Scientist: The target is a cupin type-2 domain-containing protein from Actinomycetes, and the binder is a nanobody that meets it across a patch of strands and loops.

The target sequence is: MAARTPLITRIRISAAHASEEFGMSCQRLIPWQSQEAADEPPIGAMACFLPAGTDSEPDCHDQDEVMVILSGSGTLRLAGEVTDFTVGDLLALPRNDEHVVSNPTGEPLSWISLYWPLHEPKGGPAA

The starting nanobody, our first baseline, is: DVQLVESGGGLVQAGGSLRLSCAASGFTFSYHPMYWGRQAPGKGREWVSGISAKGDDTAYASSVKGRFTISRDNAKNTLYLQMNNLKPEDTALYYCAKKKSPHTDELYWGQGTQVTVSS

This is the structural model for those sequences.
């Protein structure tokens, strides 16, 4: 008997559920981390946390991205352009340009990244 | 440029042991979770094991759990795979890997080191 799939999928965003990569802590939200979740949206989502006084490692990917700032302030450098941001801002990042997120403040920074299209790894390991 | 260089493969009898190493450069090693994958002849690449950036959380494919141990030394920028109780079905080219981006499951792969287990 197959288990029932709930109609509503809920994920708690928390640094306690995040793991370290690229100089920050990240919690993958979409793709779903459970086999019993509803059908997946065709986008990726990740919660990211950057400690006070730190920068992410540079990142570049073939997906468009939107960052929604949940707490704190910082700067985004993308293709030589630098933009300040604070809680409540939405930043749109075009694909294929290298970017760095910086938190020069004394407070933690967090945001949600939404990105598309959703890719599967080519020739990569099974999860 | 990201470089991942595997070593420590070889020919070993069933039941034997090998320890693989992966020397990493071109990125801040301690910032990244690392993975081992393998590819047997005529088959696709499969995930073997993963380890968190700090080394405090590990995961294994069911086929190797209890026999293989992943570890890392962040001071030496080196990833390890201790393989015990090897079986002929473990014969493969073994690769270490890191993600290209937090937003993708695409990986940078090394060139691989061959492990051959004879019965």
């Amino acid at each position: 008997m197959a288990a029932r799939t709930p109609l509503i999928t809920r994920i708690r965003i928390s640094a306690a559920h995040a793991s370290e990569e690229f100089g920050m802590s990240c919690q993958r939200l979409i793709p779903w981390q459970s086999q019993e979740a509803a059908d997946e949206p065709p986008i990726g989502a990740m919660a990211c946390f950057l400690p006070a006084g730190t920068d992410s490692e540079p990142d570049c990917h073939d997906q468009d991205e939107v960052m929604v700032i949940l707490s704190g302030s910082g700067t985004l450098r993308l293709a030589g352009e630098v933009t300040d941001f604070t809680v409540g801002d939405l930043l749109a990042l075009p694909r294929n340009d290298e970017h760095v997120v910086s938190n020069p403040t004394g407070e933690p920074l967090s945001w949600i990244s939404l990105y598309w299209p959703l890719h599967e790894p080519k020739g990569g390991p099974a999860a | 440029d990201v470089q991942l260089v595997e070593s420590g493969g070889g020919l070993v009898q069933a039941g034997g042991s090998l320890r693989l190493s992966c020397a990493a450069s071109g990125f801040t090693f301690s910032y990244h979770p690392m993975y081992w994958g393998r590819q047997a002849p005529g088959k696709g690449r499969e995930w073997v094991s993963g380890i968190s950036a700090k080394g405090d959380d590990t995961a294994y494919a069911s086929s190797v759990k209890g026999r293989f141990t992943i570890s890392r030394d962040n001071a030496k920028n080196t990833l390890y795979l201790q393989m015990n109780n090897l079986k002929p079905e473990d014969t493969a080219l073994y690769y270490c890997a890191k993600k290209k981006s937090p937003h993708t499951d695409e990986l940078y792969w090394g060139q691989g080191t061959q492990v051959t287990v004879s019965s």

What does the site look like?

Colleague: Numbering each chain sequentially, without an antibody scheme, the target offers acidic Glu20, Glu21, Glu57 and Asp59, along with hydrophobic Phe22, Met24 and Met46. The binder's CDR1 loop lies against target Phe22 and Glu57, CDR2 meets Glu20, and CDR3 reaches the methionines, His61 and Tyr115. All the structures and effects we discuss are computed predictions, plausible but not confirmed by measurement.

Scientist: Give me a call on the binder edit p.His103Asn: keep, cut, or indifferent?

Colleague: Indifferent; predicted binding is about flat, so the baseline stays. In CDR3, His103 rests against target His61, Glu65 and Tyr115, with a hydrogen bond to Glu65 and a backbone hydrogen bond to Gln63. Asparagine loses the Gln63 bond but hydrogen-bonds to His61 and Glu65 and still touches Tyr115, apparently an even trade. Elsewhere, binder Trp47 loses contact with target Ala126.

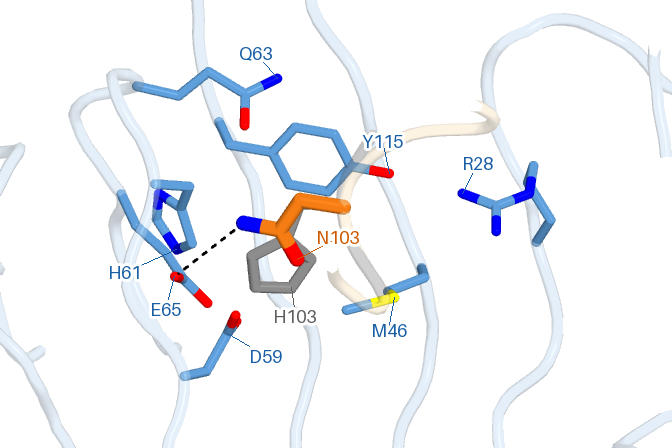
The p.His103Asn edit, with the old side chain gray, the new one orange, and target residues including His61, Glu65 and Tyr115 blue. Dashes in these pictures mark polar contacts in a single prediction; the discussion ignores those that don't recur across predictions.

Scientist: Can you tell me whether p.Thr28Leu damages the interface?

Colleague: Yes, binding is predicted to suffer badly. Thr28 in CDR1 makes a backbone hydrogen bond to target Glu57. The mutant cannot be placed reliably, so I can only infer that a small polar residue suits this acidic neighbor better than a larger, greasy one.

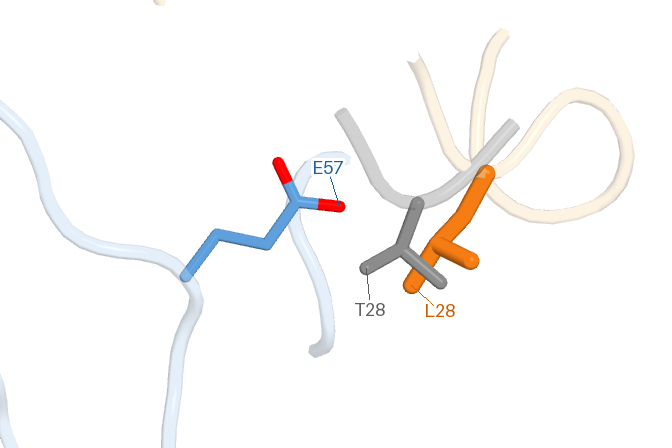
The p.Thr28Leu edit beside target Glu57.

Scientist: Is the p.Tyr31Phe + p.Pro33Ala mutant worse at binding than the baseline?

Colleague: Yes, it is predicted to be worse. In CDR1, Tyr31 forms a backbone-to-backbone hydrogen bond with target Phe22 and lies against Phe22, Gly23 and Glu57, while binder Pro33 touches target Glu21. The edits remove a hydroxyl and a backbone-stiffening ring. The new contacts are uncertain, and either change could be responsible.

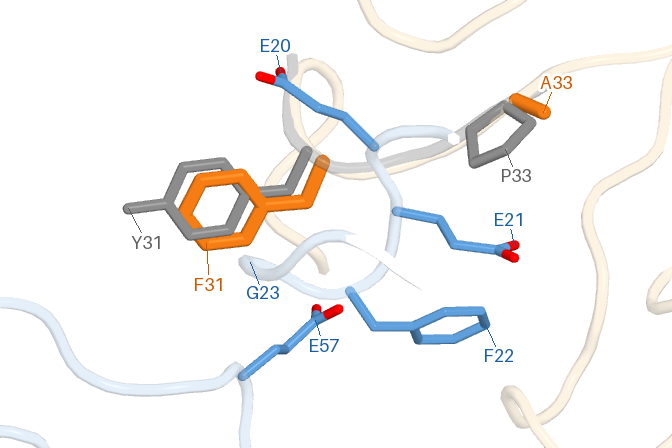
The p.Tyr31Phe + p.Pro33Ala edits with target Glu21, Phe22, Gly23 and Glu57.

Scientist: What is your call on p.Lys54Asn: keep, cut, or indifferent?

Colleague: Cut; modelled binding worsens. Lys54 in CDR2 leans on target Glu20 and forms a salt bridge with it. Where asparagine would sit is unclear, but it is shorter and neutral, so losing the charge pair is the likely cost.

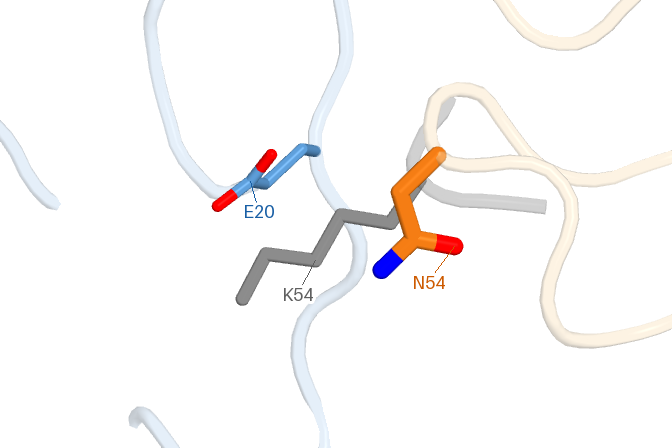
The p.Lys54Asn edit beside target Glu20.

Scientist: Does p.Pro33Ala + p.Lys100Asn damage the interface?

Colleague: Yes, binding is expected to suffer. Binder Pro33 rests on target Glu21, whereas Lys100 in CDR3 only grazes target Phe22 and Asp59. No dependable arrangement emerges for the mutant. Both mutants containing p.Pro33Ala fare worse, which casts suspicion on that edit, though neither isolates it.

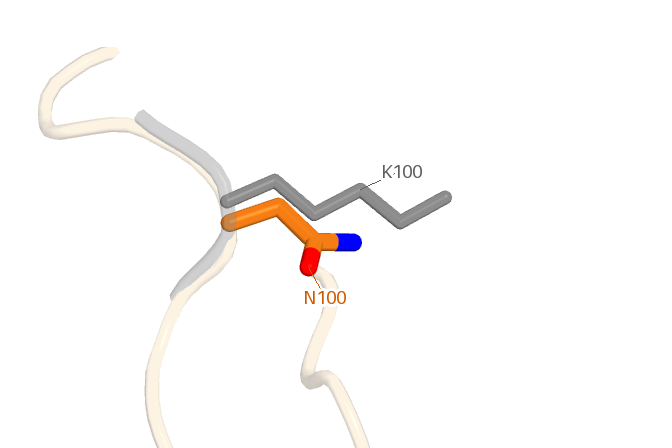
The p.Lys100Asn edit, with no target residue near enough to be drawn.

Scientist: Is the p.Pro102Gly mutant a worse binder than the baseline?

Colleague: Yes, far worse in the prediction. Pro102 in CDR3 nestles against target Phe22, Met24, Met46 and Asp59. The mutant's geometry is unresolved, but glycine has no side chain to cover that largely hydrophobic patch, and it probably loosens the loop too.

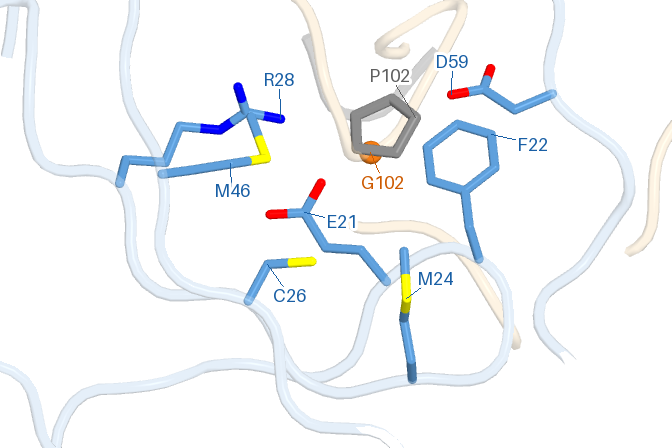
The p.Pro102Gly edit with target Phe22, Met24, Met46 and Asp59.

Scientist: Keep, cut, or indifferent on p.Leu107Glu?

Colleague: Cut; computed binding weakens. Leu107 in CDR3 makes a nonpolar contact with target Pro125. Glutamate has no trustworthy placement, though its charge would plausibly be a poor match for a proline ring and a generally acidic site.

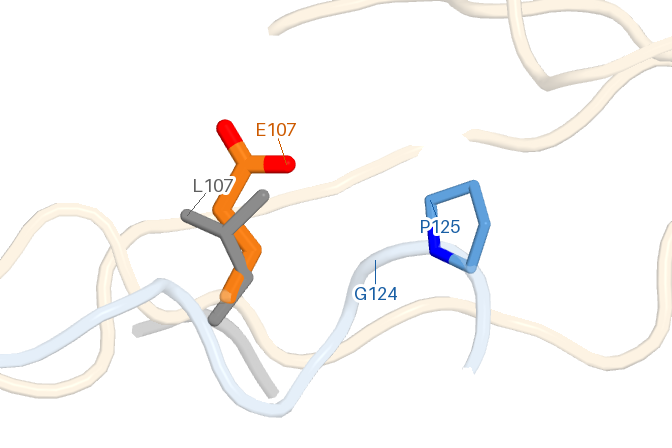
The p.Leu107Glu edit with target Gly124 and Pro125.

Scientist: Would p.His32Ile + p.Lys100Tyr harm the interface?

Colleague: Yes, predicted binding suffers. His32 in CDR1 sits against target Phe22 and hydrogen-bonds to Glu57, while binder Lys100 hardly reaches the target. Isoleucine replaces a flat polar ring with a branched hydrocarbon, and tyrosine trades a positive charge for aromatic bulk. With both changed and the resulting structure uncertain, I cannot divide the blame.

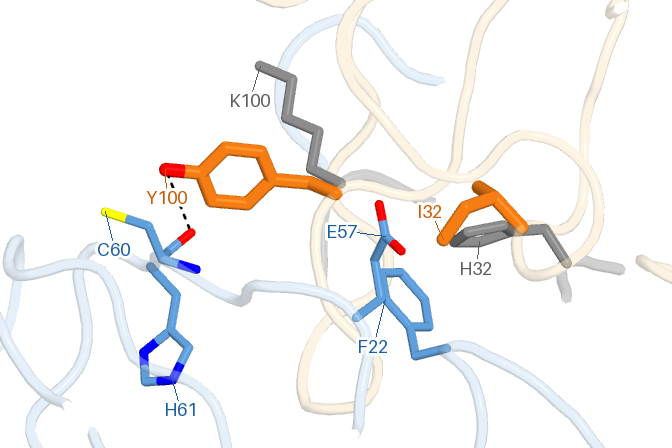
The p.His32Ile + p.Lys100Tyr edits with target Phe22, Glu57, Cys60 and His61.

Scientist: Does the p.His103Tyr mutant bind less well than the baseline?

Colleague: Yes, it is expected to be worse. Binder His103 fits among target His61, Glu65 and Tyr115, and tyrosine's contacts there cannot be assigned with confidence. Since the smaller asparagine is tolerated, the larger ring may crowd the space.

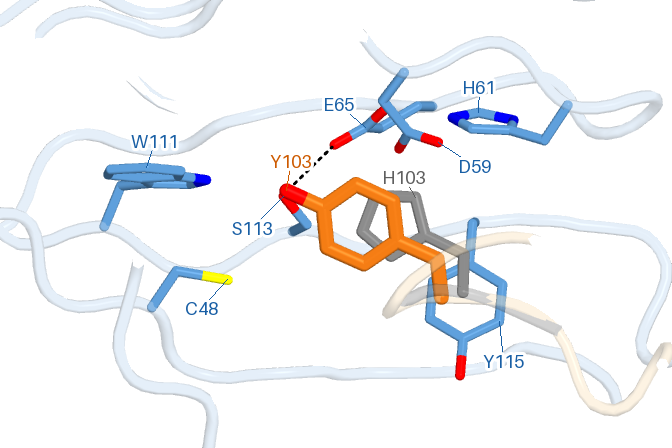
The p.His103Tyr edit with target residues including His61, Glu65, Trp111 and Tyr115.

Scientist: Give me a call on p.His32Asn.

Colleague: Cut; predicted binding falls sharply. Binder His32 touches target Phe22 and bonds to Glu57, and the mutant yields no reliable picture. Asparagine can also form hydrogen bonds, so my inference is that the histidine ring's fit against target Phe22 matters more than polarity alone.

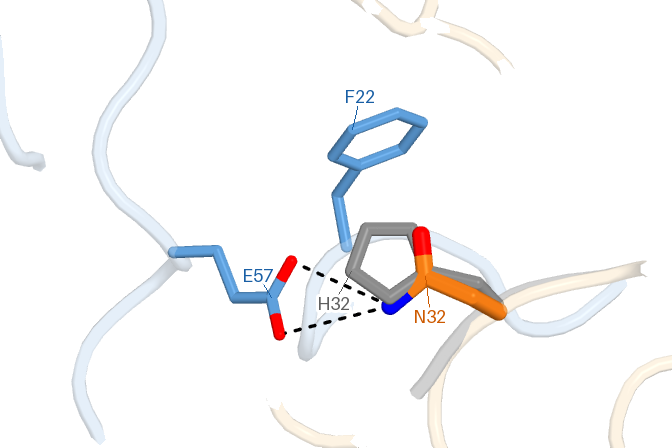
The p.His32Asn edit with target Phe22 and Glu57.

Scientist: Can you tell me whether p.Lys54Asn + p.Lys99Arg damages the interface?

Colleague: Yes, modelled binding suffers. Binder Lys54 pairs with target Glu20, and Lys99 in CDR3 forms a salt bridge with target Glu21, close to the target's positive Arg28. Arginine retains the charge, but the new contacts are in doubt. Because p.Lys54Asn already fares worse alone, this says little about the arginine.

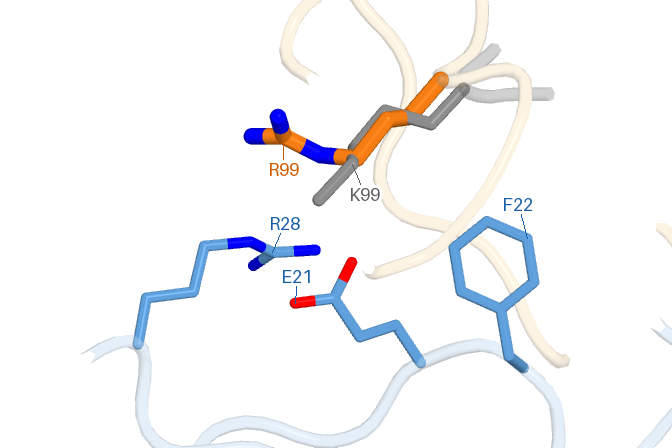
The p.Lys99Arg edit with target Glu21, Phe22 and Arg28.

Scientist: Is the p.Pro102Val mutant worse at binding than the baseline?

Colleague: No, it is predicted to be better, and it becomes the baseline. Valine keeps proline's contacts with target Phe22, Met24 and Met46, adds Glu21, and makes a backbone hydrogen bond to Asp59. It probably helps by covering the hydrophobic patch, which glycine cannot do, while offering the backbone NH that proline lacks. The gain comes although binder His32 loses its bond to target Glu57, and binder Trp47 and Leu107 part from target Ala126 and Pro125, respectively.

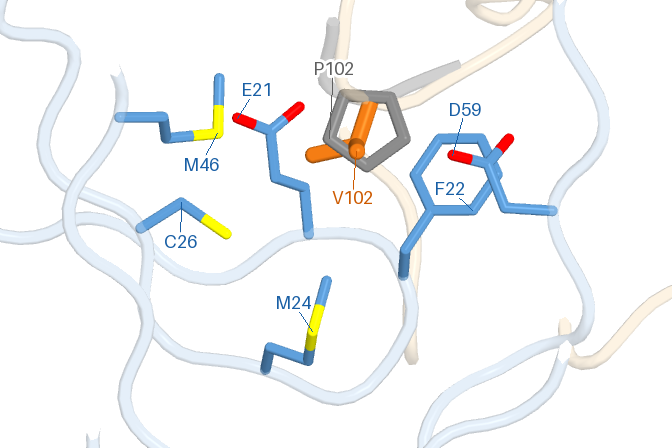
The p.Pro102Val edit with target Glu21, Phe22, Met24, Met46 and Asp59.

Scientist: And p.Ala53Val: keep, cut, or indifferent?

Colleague: Keep; predicted binding improves, so it joins p.Pro102Val in the baseline. At this CDR2 position, both alanine and valine touch target Glu20. Neighboring binder Lys54 stops pressing against that glutamate but retains its salt bridge. Valine's extra bulk may make a snugger fit, though the contacts alone do not explain the gain.

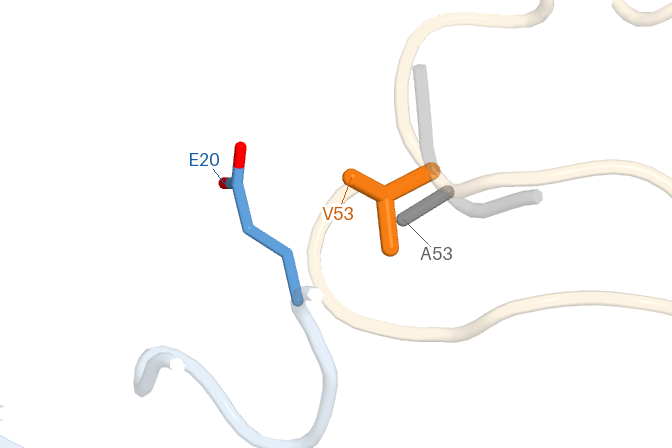
The p.Ala53Val edit beside target Glu20.

Scientist: Does p.Tyr31Ile damage the interface?

Colleague: Yes, binding is expected to suffer greatly, so tyrosine stays. Isoleucine preserves the backbone bond to target Phe22 and still touches Phe22, Gly23 and Glu57. The differences lie elsewhere: binder Thr28 loses the backbone and side-chain hydrogen bonds it makes to target Glu57 in this baseline, and binder Val102 loses its bond to target Asp59, although binder His32 regains its Glu57 bond. Replacing a flat ring with a branched side chain may shift how the loops settle.

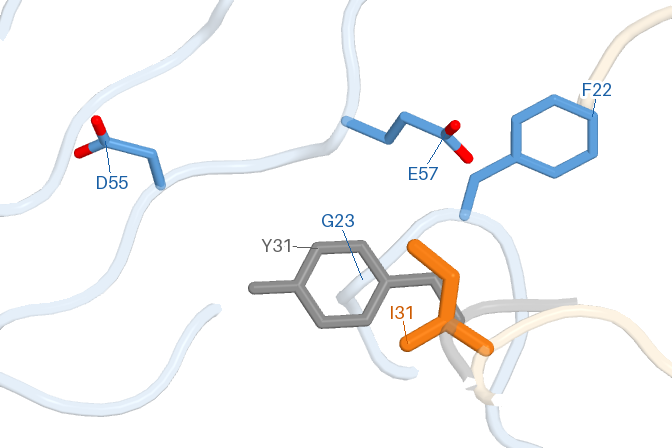
The p.Tyr31Ile edit with target Phe22, Gly23, Asp55 and Glu57.

Scientist: Is the p.Lys98Arg + p.His103Val mutant worse than the baseline?

Colleague: No, its computed binding is better, and both edits enter the baseline. In CDR3, Arg98 only brushes target Phe22, as lysine does. Binder Val103 stays against target His61 and Tyr115 but gives up histidine's contacts with Met46, Gln63 and Glu65.

Around them, binder His32 recovers its hydrogen bond to target Glu57, binder Tyr35 meets target Pro125, and binder Val102 gains a backbone bond to target Arg28, which loses its salt bridge with binder Asp105. A compact valine may let the loop reseat, but neither edit can be credited alone.

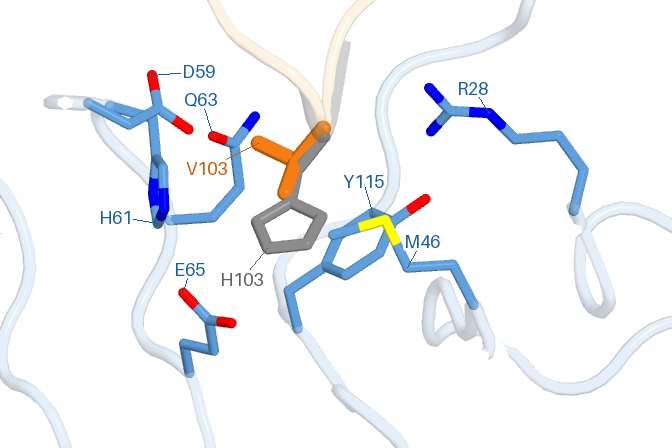
The p.His103Val edit with target residues including Arg28, His61, Glu65 and Tyr115.

Scientist: What is your call on p.Arg98Tyr?

Colleague: Cut; predicted binding is far worse. Binder Arg98 skims target Phe22, while tyrosine makes no lasting contact with the target. Binder Thr28 loses its side-chain bond to target Glu57 and binder Tyr35 leaves target Pro125, though binder Trp109 picks up target Gly124. Such a faint direct contact hardly explains the drop, so this position may support the loop's shape or supply useful positive charge.

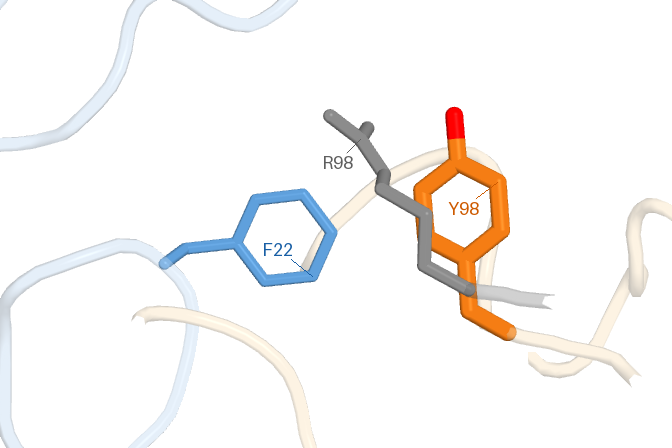
The p.Arg98Tyr edit with target Phe22.

Scientist: Which design comes out best overall?

Colleague: The one carrying p.Ala53Val + p.Lys98Arg + p.Pro102Val + p.His103Val. It is predicted to bind far better than the start, and its interface is modelled with confidence.

Its sequence is: DVQLVESGGGLVQAGGSLRLSCAASGFTFSYHPMYWGRQAPGKGREWVSGISVKGDDTAYASSVKGRFTISRDNAKNTLYLQMNNLKPEDTALYYCARKKSVVTDELYWGQGTQVTVSS

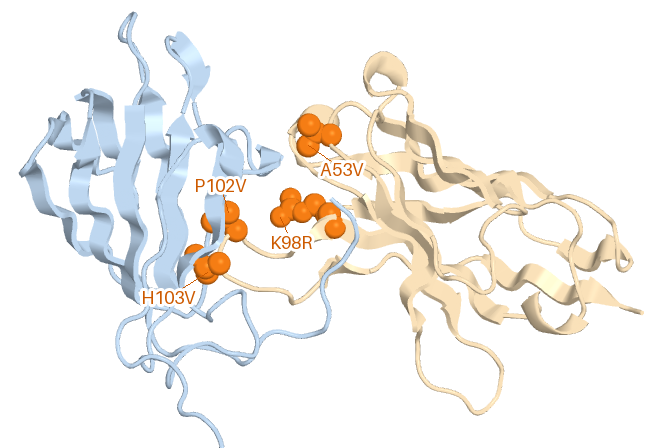
The whole final complex, with the target pale blue, the binder pale orange, and side chains that differ from the start as orange spheres.

Scientist: So what does this target want from a binder?

Colleague: The predictions favor compact hydrophobic side chains flanked by partners for the target's acids. In CDR3, that means Val102 against target Phe22, Met24 and Met46, with its backbone available for hydrogen bonds, and a modestly sized residue at 103 against target His61 and Tyr115. Valine there is favored together with binder Arg98.

In CDR2, they favor Val53 and a positive Lys54 at target Glu20. Binder Lys99 similarly pairs with target Glu21, though its contribution is never isolated. In CDR1, they favor a small polar Thr28 and the rings of Tyr31 and His32 around target Phe22 and Glu57, with Pro33 probably worth keeping.

On the binder, the predictions argue against glycine at 102, tyrosine at 98 or 103, leucine at 28, isoleucine at 31, asparagine at 32 or 54, and glutamate at 107. They also favor judging each edit across the whole interface, since a replacement can keep its own contacts while other residues lose theirs.